Designing a nanobody against a Skp1_POZ domain-containing protein

Our starting design is a nanobody that rests its CDR1 and CDR3 loops on a mostly helical surface of a Skp1_POZ domain-containing protein from the tapeworm Hymenolepis diminuta. Every structure and binding effect here is computed, and none has been measured.

Here is the target: MRVKFRTSDKQIICLGNDVLSKMKLLRRYVDSERKYIEADEIIEDLPFLHSAEVQLIKRWCDLHKNNPENEKSAANDRAFFEQNRPYILNILDAAFKLEIDSLLDACILYLDDELQKGNFEEVWQRFFGLM

Here is the starting nanobody: QVQLVESGGGLVQPGRSLRLSCAASGYGFSRFPVAWYRQAPGKQRELVASIGSNGGPNYADSVKGRFTISRDNGKNTVYLQMNSLKPEDTAVYYCNVIYLNYWGQGTQVTVSS

Co-folded model of the target and the binder:
Amino acid sequence: MRVKFRTSDKQIICLGNDVLSKMKLLRRYVDSERKYIEADEIIEDLPFLHSAEVQLIKRWCDLHKNNPENEKSAANDRAFFEQNRPYILNILDAAFKLEIDSLLDACILYLDDELQKGNFEEVWQRFFGLM
Amino acid sequence: QVQLVESGGGLVQPGRSLRLSCAASGYGFSRFPVAWYRQAPGKQRELVASIGSNGGPNYADSVKGRFTISRDNGKNTVYLQMNSLKPEDTAVYYCNVIYLNYWGQGTQVTVSS
Repeated sequence: MRVKFRTSDKQIICLGNDVLSKMKLLRRYVDSERKYIEADEIIEDLPFLHSAEVQLIKRWCDLHKNNPENEKSAANDRAFFEQNRPYILNILDAAFKLEIDSLLDACILYLDDELQKGNFEEVWQRFFGLM
Repeated sequence: QVQLVESGGGLVQPGRSLRLSCAASGYGFSRFPVAWYRQAPGKQRELVASIGSNGGPNYADSVKGRFTISRDNGKNTVYLQMNSLKPEDTAVYYCNVIYLNYWGQGTQVTVSS
């Protein structure tokens, strides 16, 4: 089953079961509205997510589809976050809003490790204003 | 969405104790580090204590030995036990979910004779 969503930037994205199964919030919504969605191919609103964020999450889901959770998954997560470092907090916020447990845990683990190393201090001060 | 509600503030005499609570509603609170901040009138918000997602606490020098941060993930709550309170501890106390930058509304603590 595939469902179409309209993002905050008005882009239409299509999410299949492989991605939706990780998004507990959307999975519950689709399950509760199943008769309506399946009959009419309705485009649902995702006003709290930008299409760029959804595409990043889809890429992360693809990494985990082909690599079970183990040491290879952890290495893939680190590489993914390094490649997308400027967006790490956006990814975290999206994972939190969508209730994607595994992505959320991976983000927090990466951030905790980077903060202990001092690598994100400047980014954190810039975005959170904690000083 | 996480909603944070601070409670337990009040007016107390110097040397007394208060226990602040930060109750969270919503998904995933136990996964995040949480901090207590305080803001006195005319001053910037300052970190008081934090507790990591792994449970490790950190404290500002001004409160070490007097304040204790703890969490009960079964109740989705973080606590700040404040002992030996001083007039300098007078402030509005806020809890914050660190990586998400969500804040509660604050609870007033006033230490005065």

We number sequentially along each chain, without an antibody scheme, and mutations are always in the nanobody. In CDR1, Y27 and R31 meet the target's acidic E99, D101 and D105, while F32 lies on a hydrophobic patch. The nanobody's V2, L100 and Y102 gather around target F96. From CDR3, Y99 sits among aliphatic side chains and hydrogen-bonds to target D112, as does S53 from CDR2. We call the best design so far the incumbent, and build each variant on it.

We begin with Y27K and F32Y. Y27 touches target E99 and hydrogen-bonds to D101, and F32 rests on target L92, F96, L104 and I108. Computed binding goes down. The nanobody shifts: K27 finds no steady partner, Y32 keeps only target L104 and I108, and R31 loses its salt bridge to target D101, although Y99 picks up target F127. Apparently a positive charge near acidic residues does not make up for the lost packing.

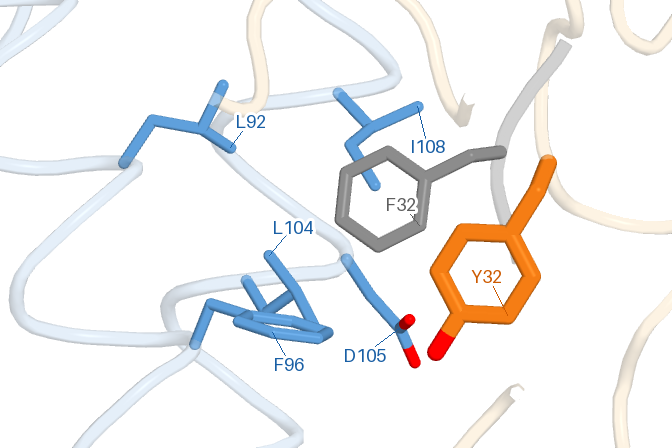
F32Y beside target L92, F96, L104 and I108, with the old side chain in gray, the new one in orange and target residues in blue. Dashes in these pictures mark polar contacts in a single prediction; the text goes by what most predictions agree on, which may be fewer bonds.

Now pair Y27K with F32W, replacing the same tyrosine beside target D101 and enlarging the ring on the hydrophobic patch. This variant is predicted to bind more weakly. The model cannot place it reliably, so we have no new contacts to read, but tryptophan may be too bulky here.

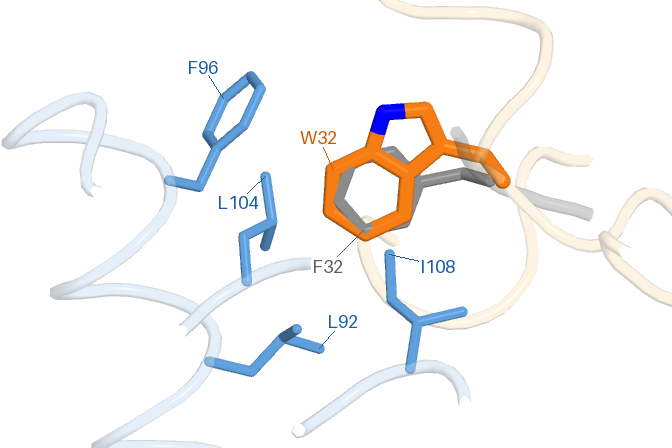
F32W among target L92, F96, L104 and I108.

Y27M and S53K replace side chains that hydrogen-bond to target D101 and D112, respectively. The pair is predicted to destabilize the complex. No dependable pose emerges. Methionine lacks tyrosine's hydroxyl, and lysine may not fit where serine does.

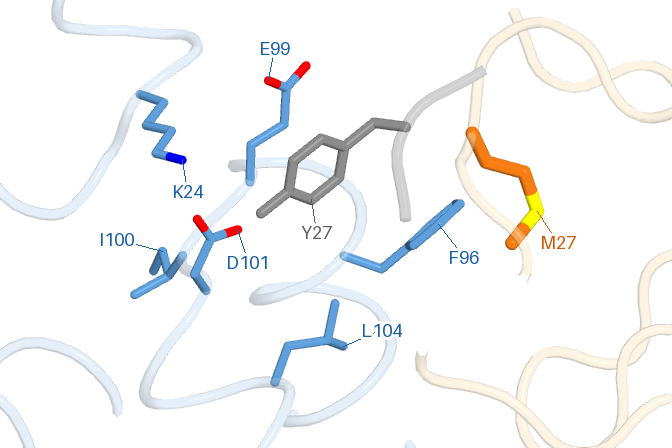
Y27M, laid onto the incumbent's pose, near target F96, E99, D101 and L104.

Next come R31I and Y99V. R31 forms salt bridges with target D101 and D105, while Y99 lies against target L92, I108, L111 and L115 and hydrogen-bonds to D112. Computed binding falls sharply, and the pose is uncertain. Isoleucine has no charge and valine has neither tyrosine's reach nor its hydroxyl, so both anchors are probably lost.

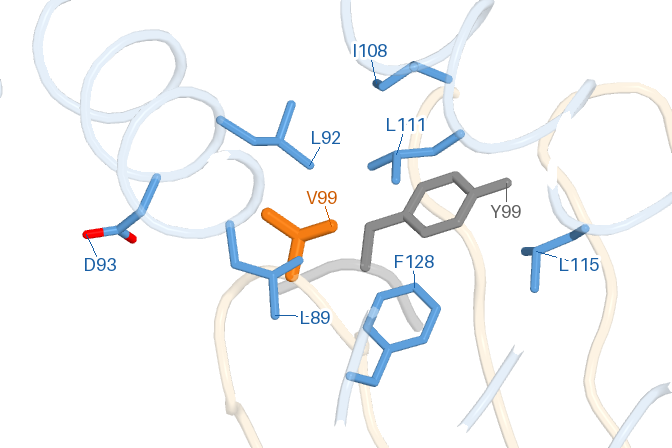
Y99V with target L92, I108, L111 and L115.

What about I98Y with N101L? In CDR3, I98 touches target W124 and N101 touches target F128. By the model, this variant is much less likely to bind, and its placement is unresolved. A ring beside the target's aromatics sounds attractive, but there may be too little room, or the polar asparagine may matter.

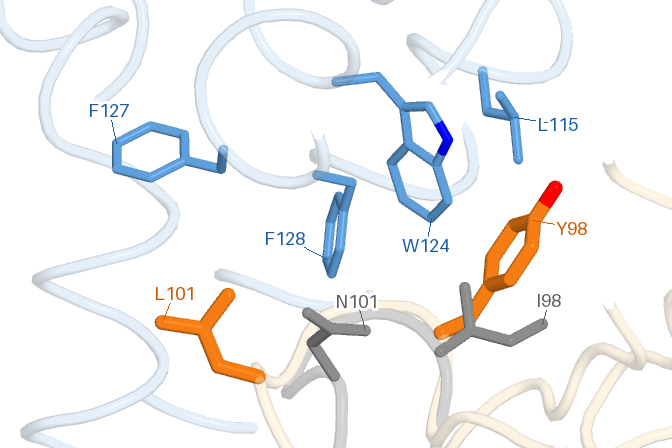
I98Y and N101L beside target L115, W124, F127 and F128.

R31N and L100D change the arginine paired with target D101 and D105 and the leucine resting on target L92 and F96. They are predicted to destabilize the complex severely. Without a trustworthy structure we can only infer why: a positive charge leaves an acidic neighborhood, and a carboxylate arrives on a hydrophobic surface, where shedding its water is costly.

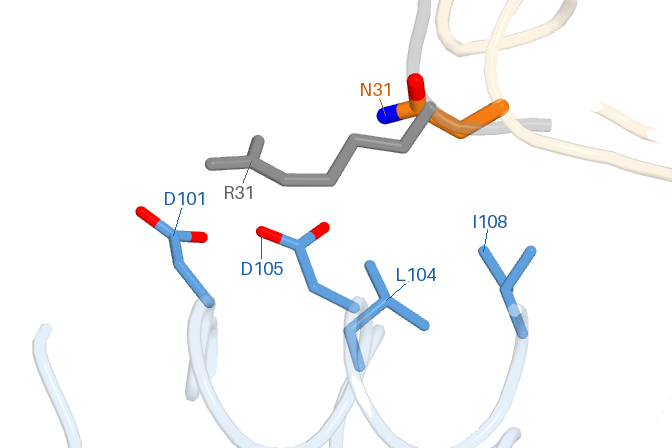
R31N near target D101, L104, D105 and I108.

L100K and N101M replace that same leucine on target L92 and F96, along with the asparagine on target F128. The prediction is weaker binding, with no settled pose. Together with the aspartate variant, this suggests that nanobody position 100 tolerates neither charge well, though neither is tested alone.

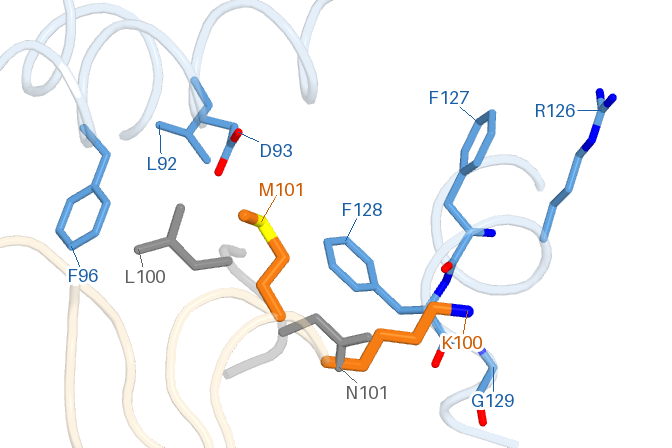
L100K and N101M, overlaid on the incumbent's pose, with target L92, F96, F127 and F128.

With I98F and N101V, we return to the residues touching target W124 and F128. Computed binding drops, and the model leaves the arrangement in doubt. Phenylalanine has no hydroxyl to bury, so the trouble could be ring size or, again, the loss of asparagine.

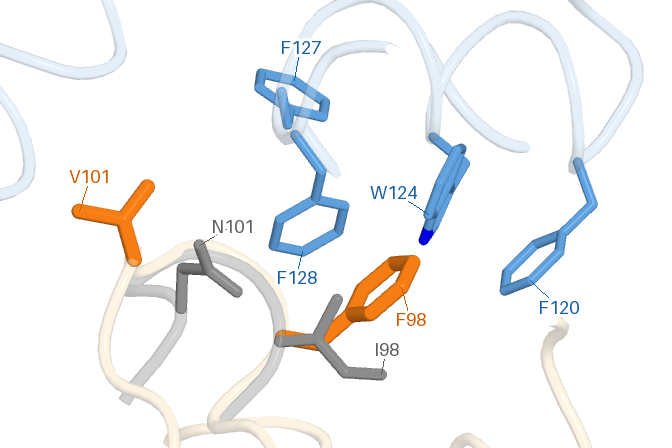
I98F and N101V near target F120, W124, F127 and F128.

Y27F and Y99N alter the tyrosines that hydrogen-bond to target D101 and D112. The variant is predicted to bind far more weakly, and its contacts cannot be assigned. Phenylalanine keeps a ring at nanobody position 27, whereas asparagine at 99 gives up a broad hydrophobic surface. That makes Y99N the likelier culprit, although the pair cannot prove it.

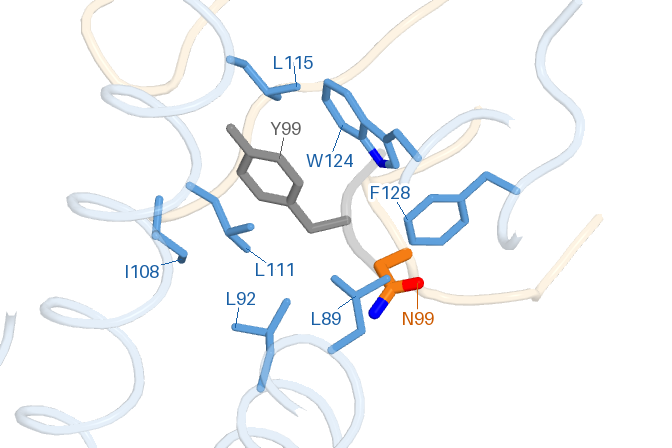
Y99N, placed on the incumbent's pose, among target L92, I108, L111 and L115.

Consider F32Y with S53R. F32 sits on the hydrophobic patch around target L104, and S53 hydrogen-bonds to target D112. Computed binding goes down steeply, with no reliable pose. The added hydroxyl may be unwelcome on that patch, and arginine may crowd the serine's site.

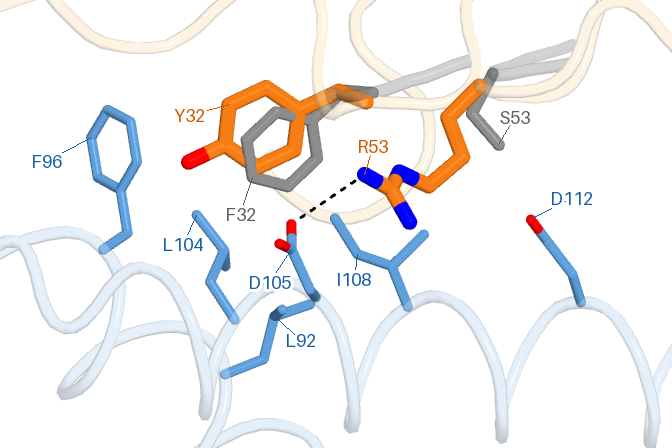
F32Y and S53R with target F96, L104, D105, I108 and D112.

G28A and F32L both fall in CDR1. G28 has no steady contact, and F32 touches target L92, F96, L104 and I108. The pair is predicted to stabilize the complex, and it becomes the incumbent. A28 just grazes target L104, and L32 keeps target F96 and L104. Around them, Y27 gains target L104 and a hydrogen bond to the D101 backbone, and P33 reaches target I108, while Y99 loses its bond to the backbone of target D112. Perhaps the smaller leucine lets the loop settle, or alanine restrains it.

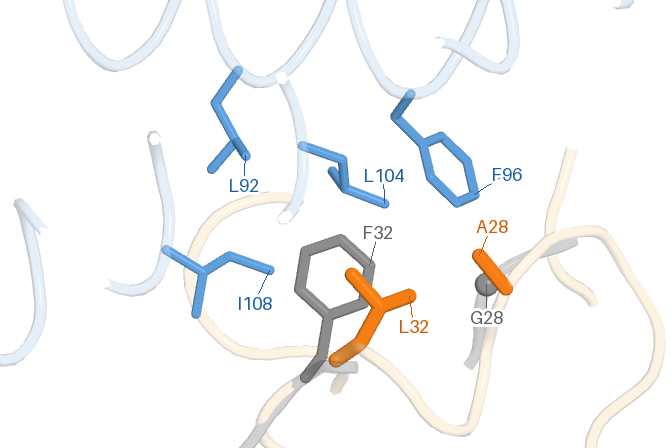
F32L and G28A beside target L92, F96, L104 and I108.

Carrying those forward, we add P33R and I98V. In the incumbent, P33 lies on target I108, and I98 now touches target F127 and F128. This variant is predicted to bind more tightly, so both mutations stay. R33 forms a salt bridge with target D112, V98 keeps target F128, and Y99 regains its backbone hydrogen bond. The new charge pair is a plausible cause, though the smaller valine may also ease the fit.

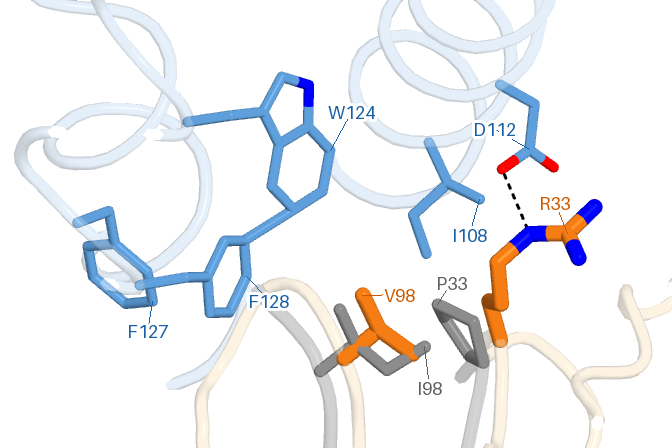
I98V and P33R with target I108, D112, W124, F127 and F128.

S53G and G56R take us to CDR2, where neither residue holds a steady contact in this incumbent. Computed binding is essentially unchanged, and we keep the incumbent. G53 stays free, and R56 only brushes target Q116. The nanobody's L47 and N58 gain target F120, and its S50 gains target W124, but its R31 and L32 come off target L104. The gains and losses may cancel.

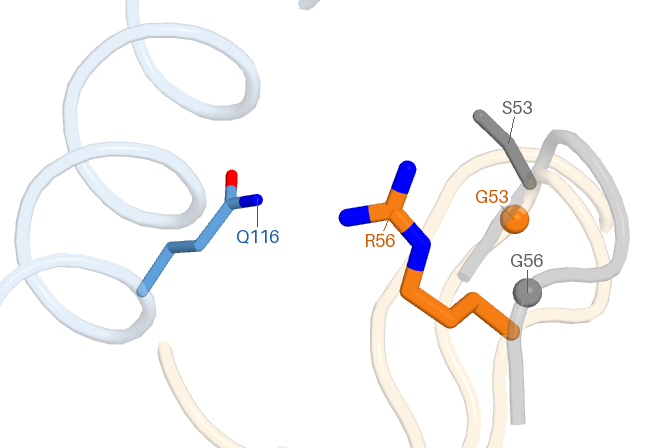
G56R and S53G with target Q116.

G52T with G56R replaces two glycines that have no lasting hold on the target. By the model, the variant is about as likely to bind as the incumbent, which stays. T52 lightly touches target D112 and R56 skims target Q116. The nanobody's R33 also gains target L115 and W124, and its A35 gains W124. The contacts do not explain why this brings no benefit.

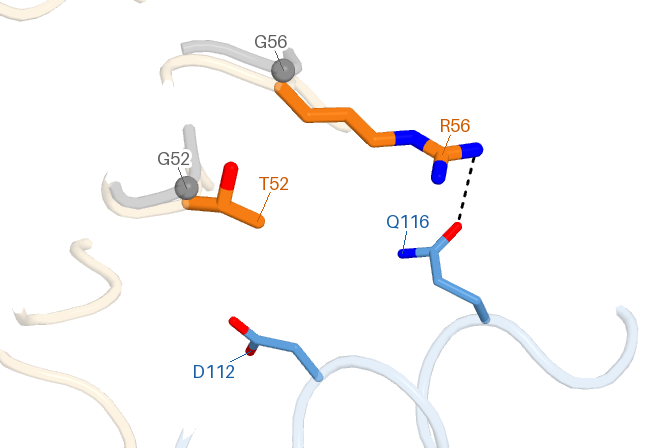
G56R and G52T near target D112 and Q116.

N54R and P57A also change CDR2 residues without steady partners. Computed binding holds level, and neither mutation is kept. The new side chains make no steady contact either, presumably because they lie outside the interface.

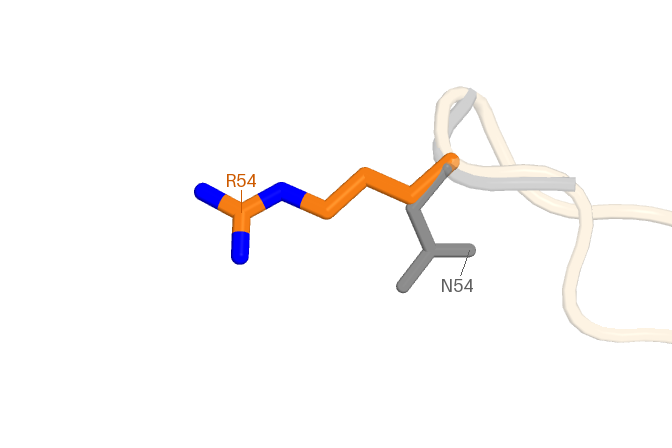
N54R, with no target residue close enough to be drawn.

Now take L32Y and V98W. L32 currently rests on target L104, and V98 on target F128. The pair is predicted to destabilize the complex greatly, and the model finds no convincing pose. Crowding is a reasonable guess, consistent with the earlier variants at both positions.

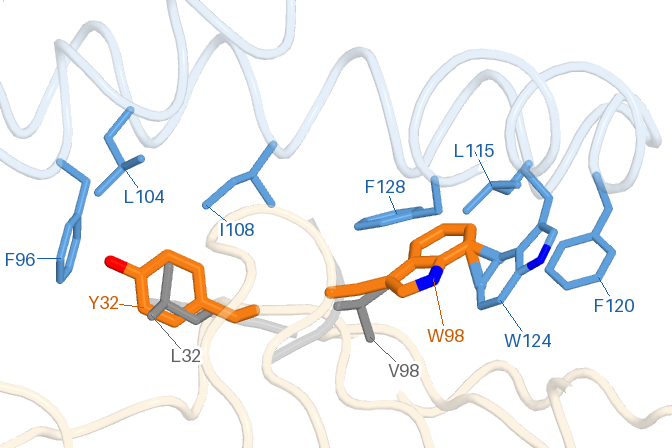
V98W and L32Y among target F96, L104, I108, W124 and F128.

Y99V and N101L replace the tyrosine that spans target L92, I108, L111 and L115 and bonds to D112, and the asparagine now touching target F127. Binding is predicted to be much weaker. The geometry is uncertain, but valine is probably too short to fill the tyrosine's place, and its side chain cannot hydrogen-bond.

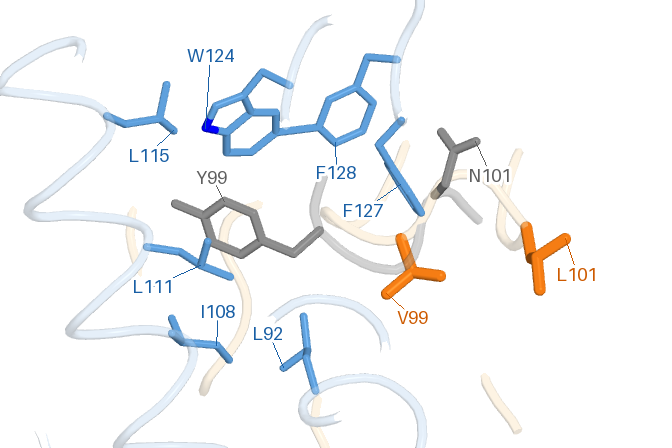
Y99V and N101L, superimposed on the incumbent's pose, with target L92, I108, L111, L115 and F127.

Y27R and R31W change the residues around target D101. Y27 hydrogen-bonds to it and touches target F96, E99 and L104, while R31 pairs with it and with target D105. Computed binding falls a long way, leaving no pose we can trust. Exchanging the places of charge and ring probably preserves neither the salt bridges nor the packing.

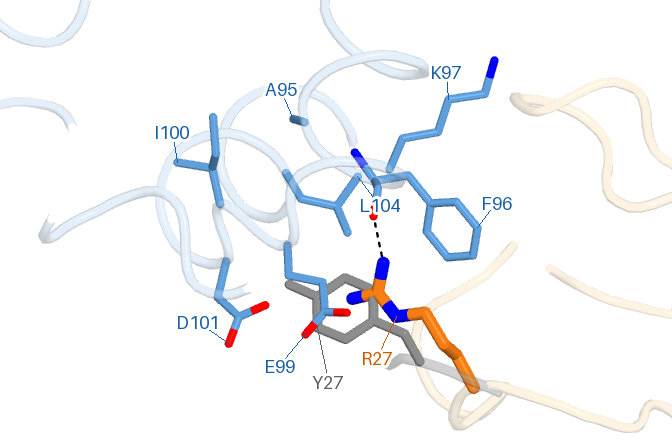
Y27R near target F96, E99, D101 and L104.

The best design therefore carries G28A, F32L, P33R and I98V. It is predicted to bind far more tightly than the start, with moderate confidence in the modelled interface.

Here is its sequence: QVQLVESGGGLVQPGRSLRLSCAASGYAFSRLRVAWYRQAPGKQRELVASIGSNGGPNYADSVKGRFTISRDNGKNTVYLQMNSLKPEDTAVYYCNVVYLNYWGQGTQVTVSS

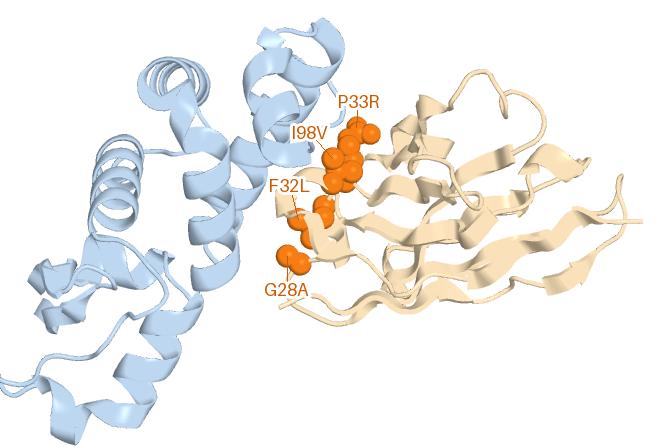
The whole final complex, with the target in pale blue, the nanobody in pale orange and side chains that differ from the start as orange spheres.

So what does this target want? Every mutation comes paired with another, so lessons about single positions are inferences. The predictions favor hydrophobic packing with polar partners for the surrounding acids. On the nanobody, that means tyrosine at 99, reaching across the target's aliphatic residues to D112, and tyrosine at 27, bonded to target D101. It means arginine at 31 for target D101 and D105, and arginine at 33 for target D112. Nanobody L100, with V2 and Y102, covers target F96.

The predictions also favor modest side chains in the nanobody's loops: alanine at 28, leucine at 32, valine at 98 and the original asparagine at 101. They argue against bulky rings at 32 and 98, charge at 100, and replacing Y27, R31 or Y99. Extra arginines at 54 and 56 bring no predicted gain, so positive charge seems useful where it actually meets one of the target's acids.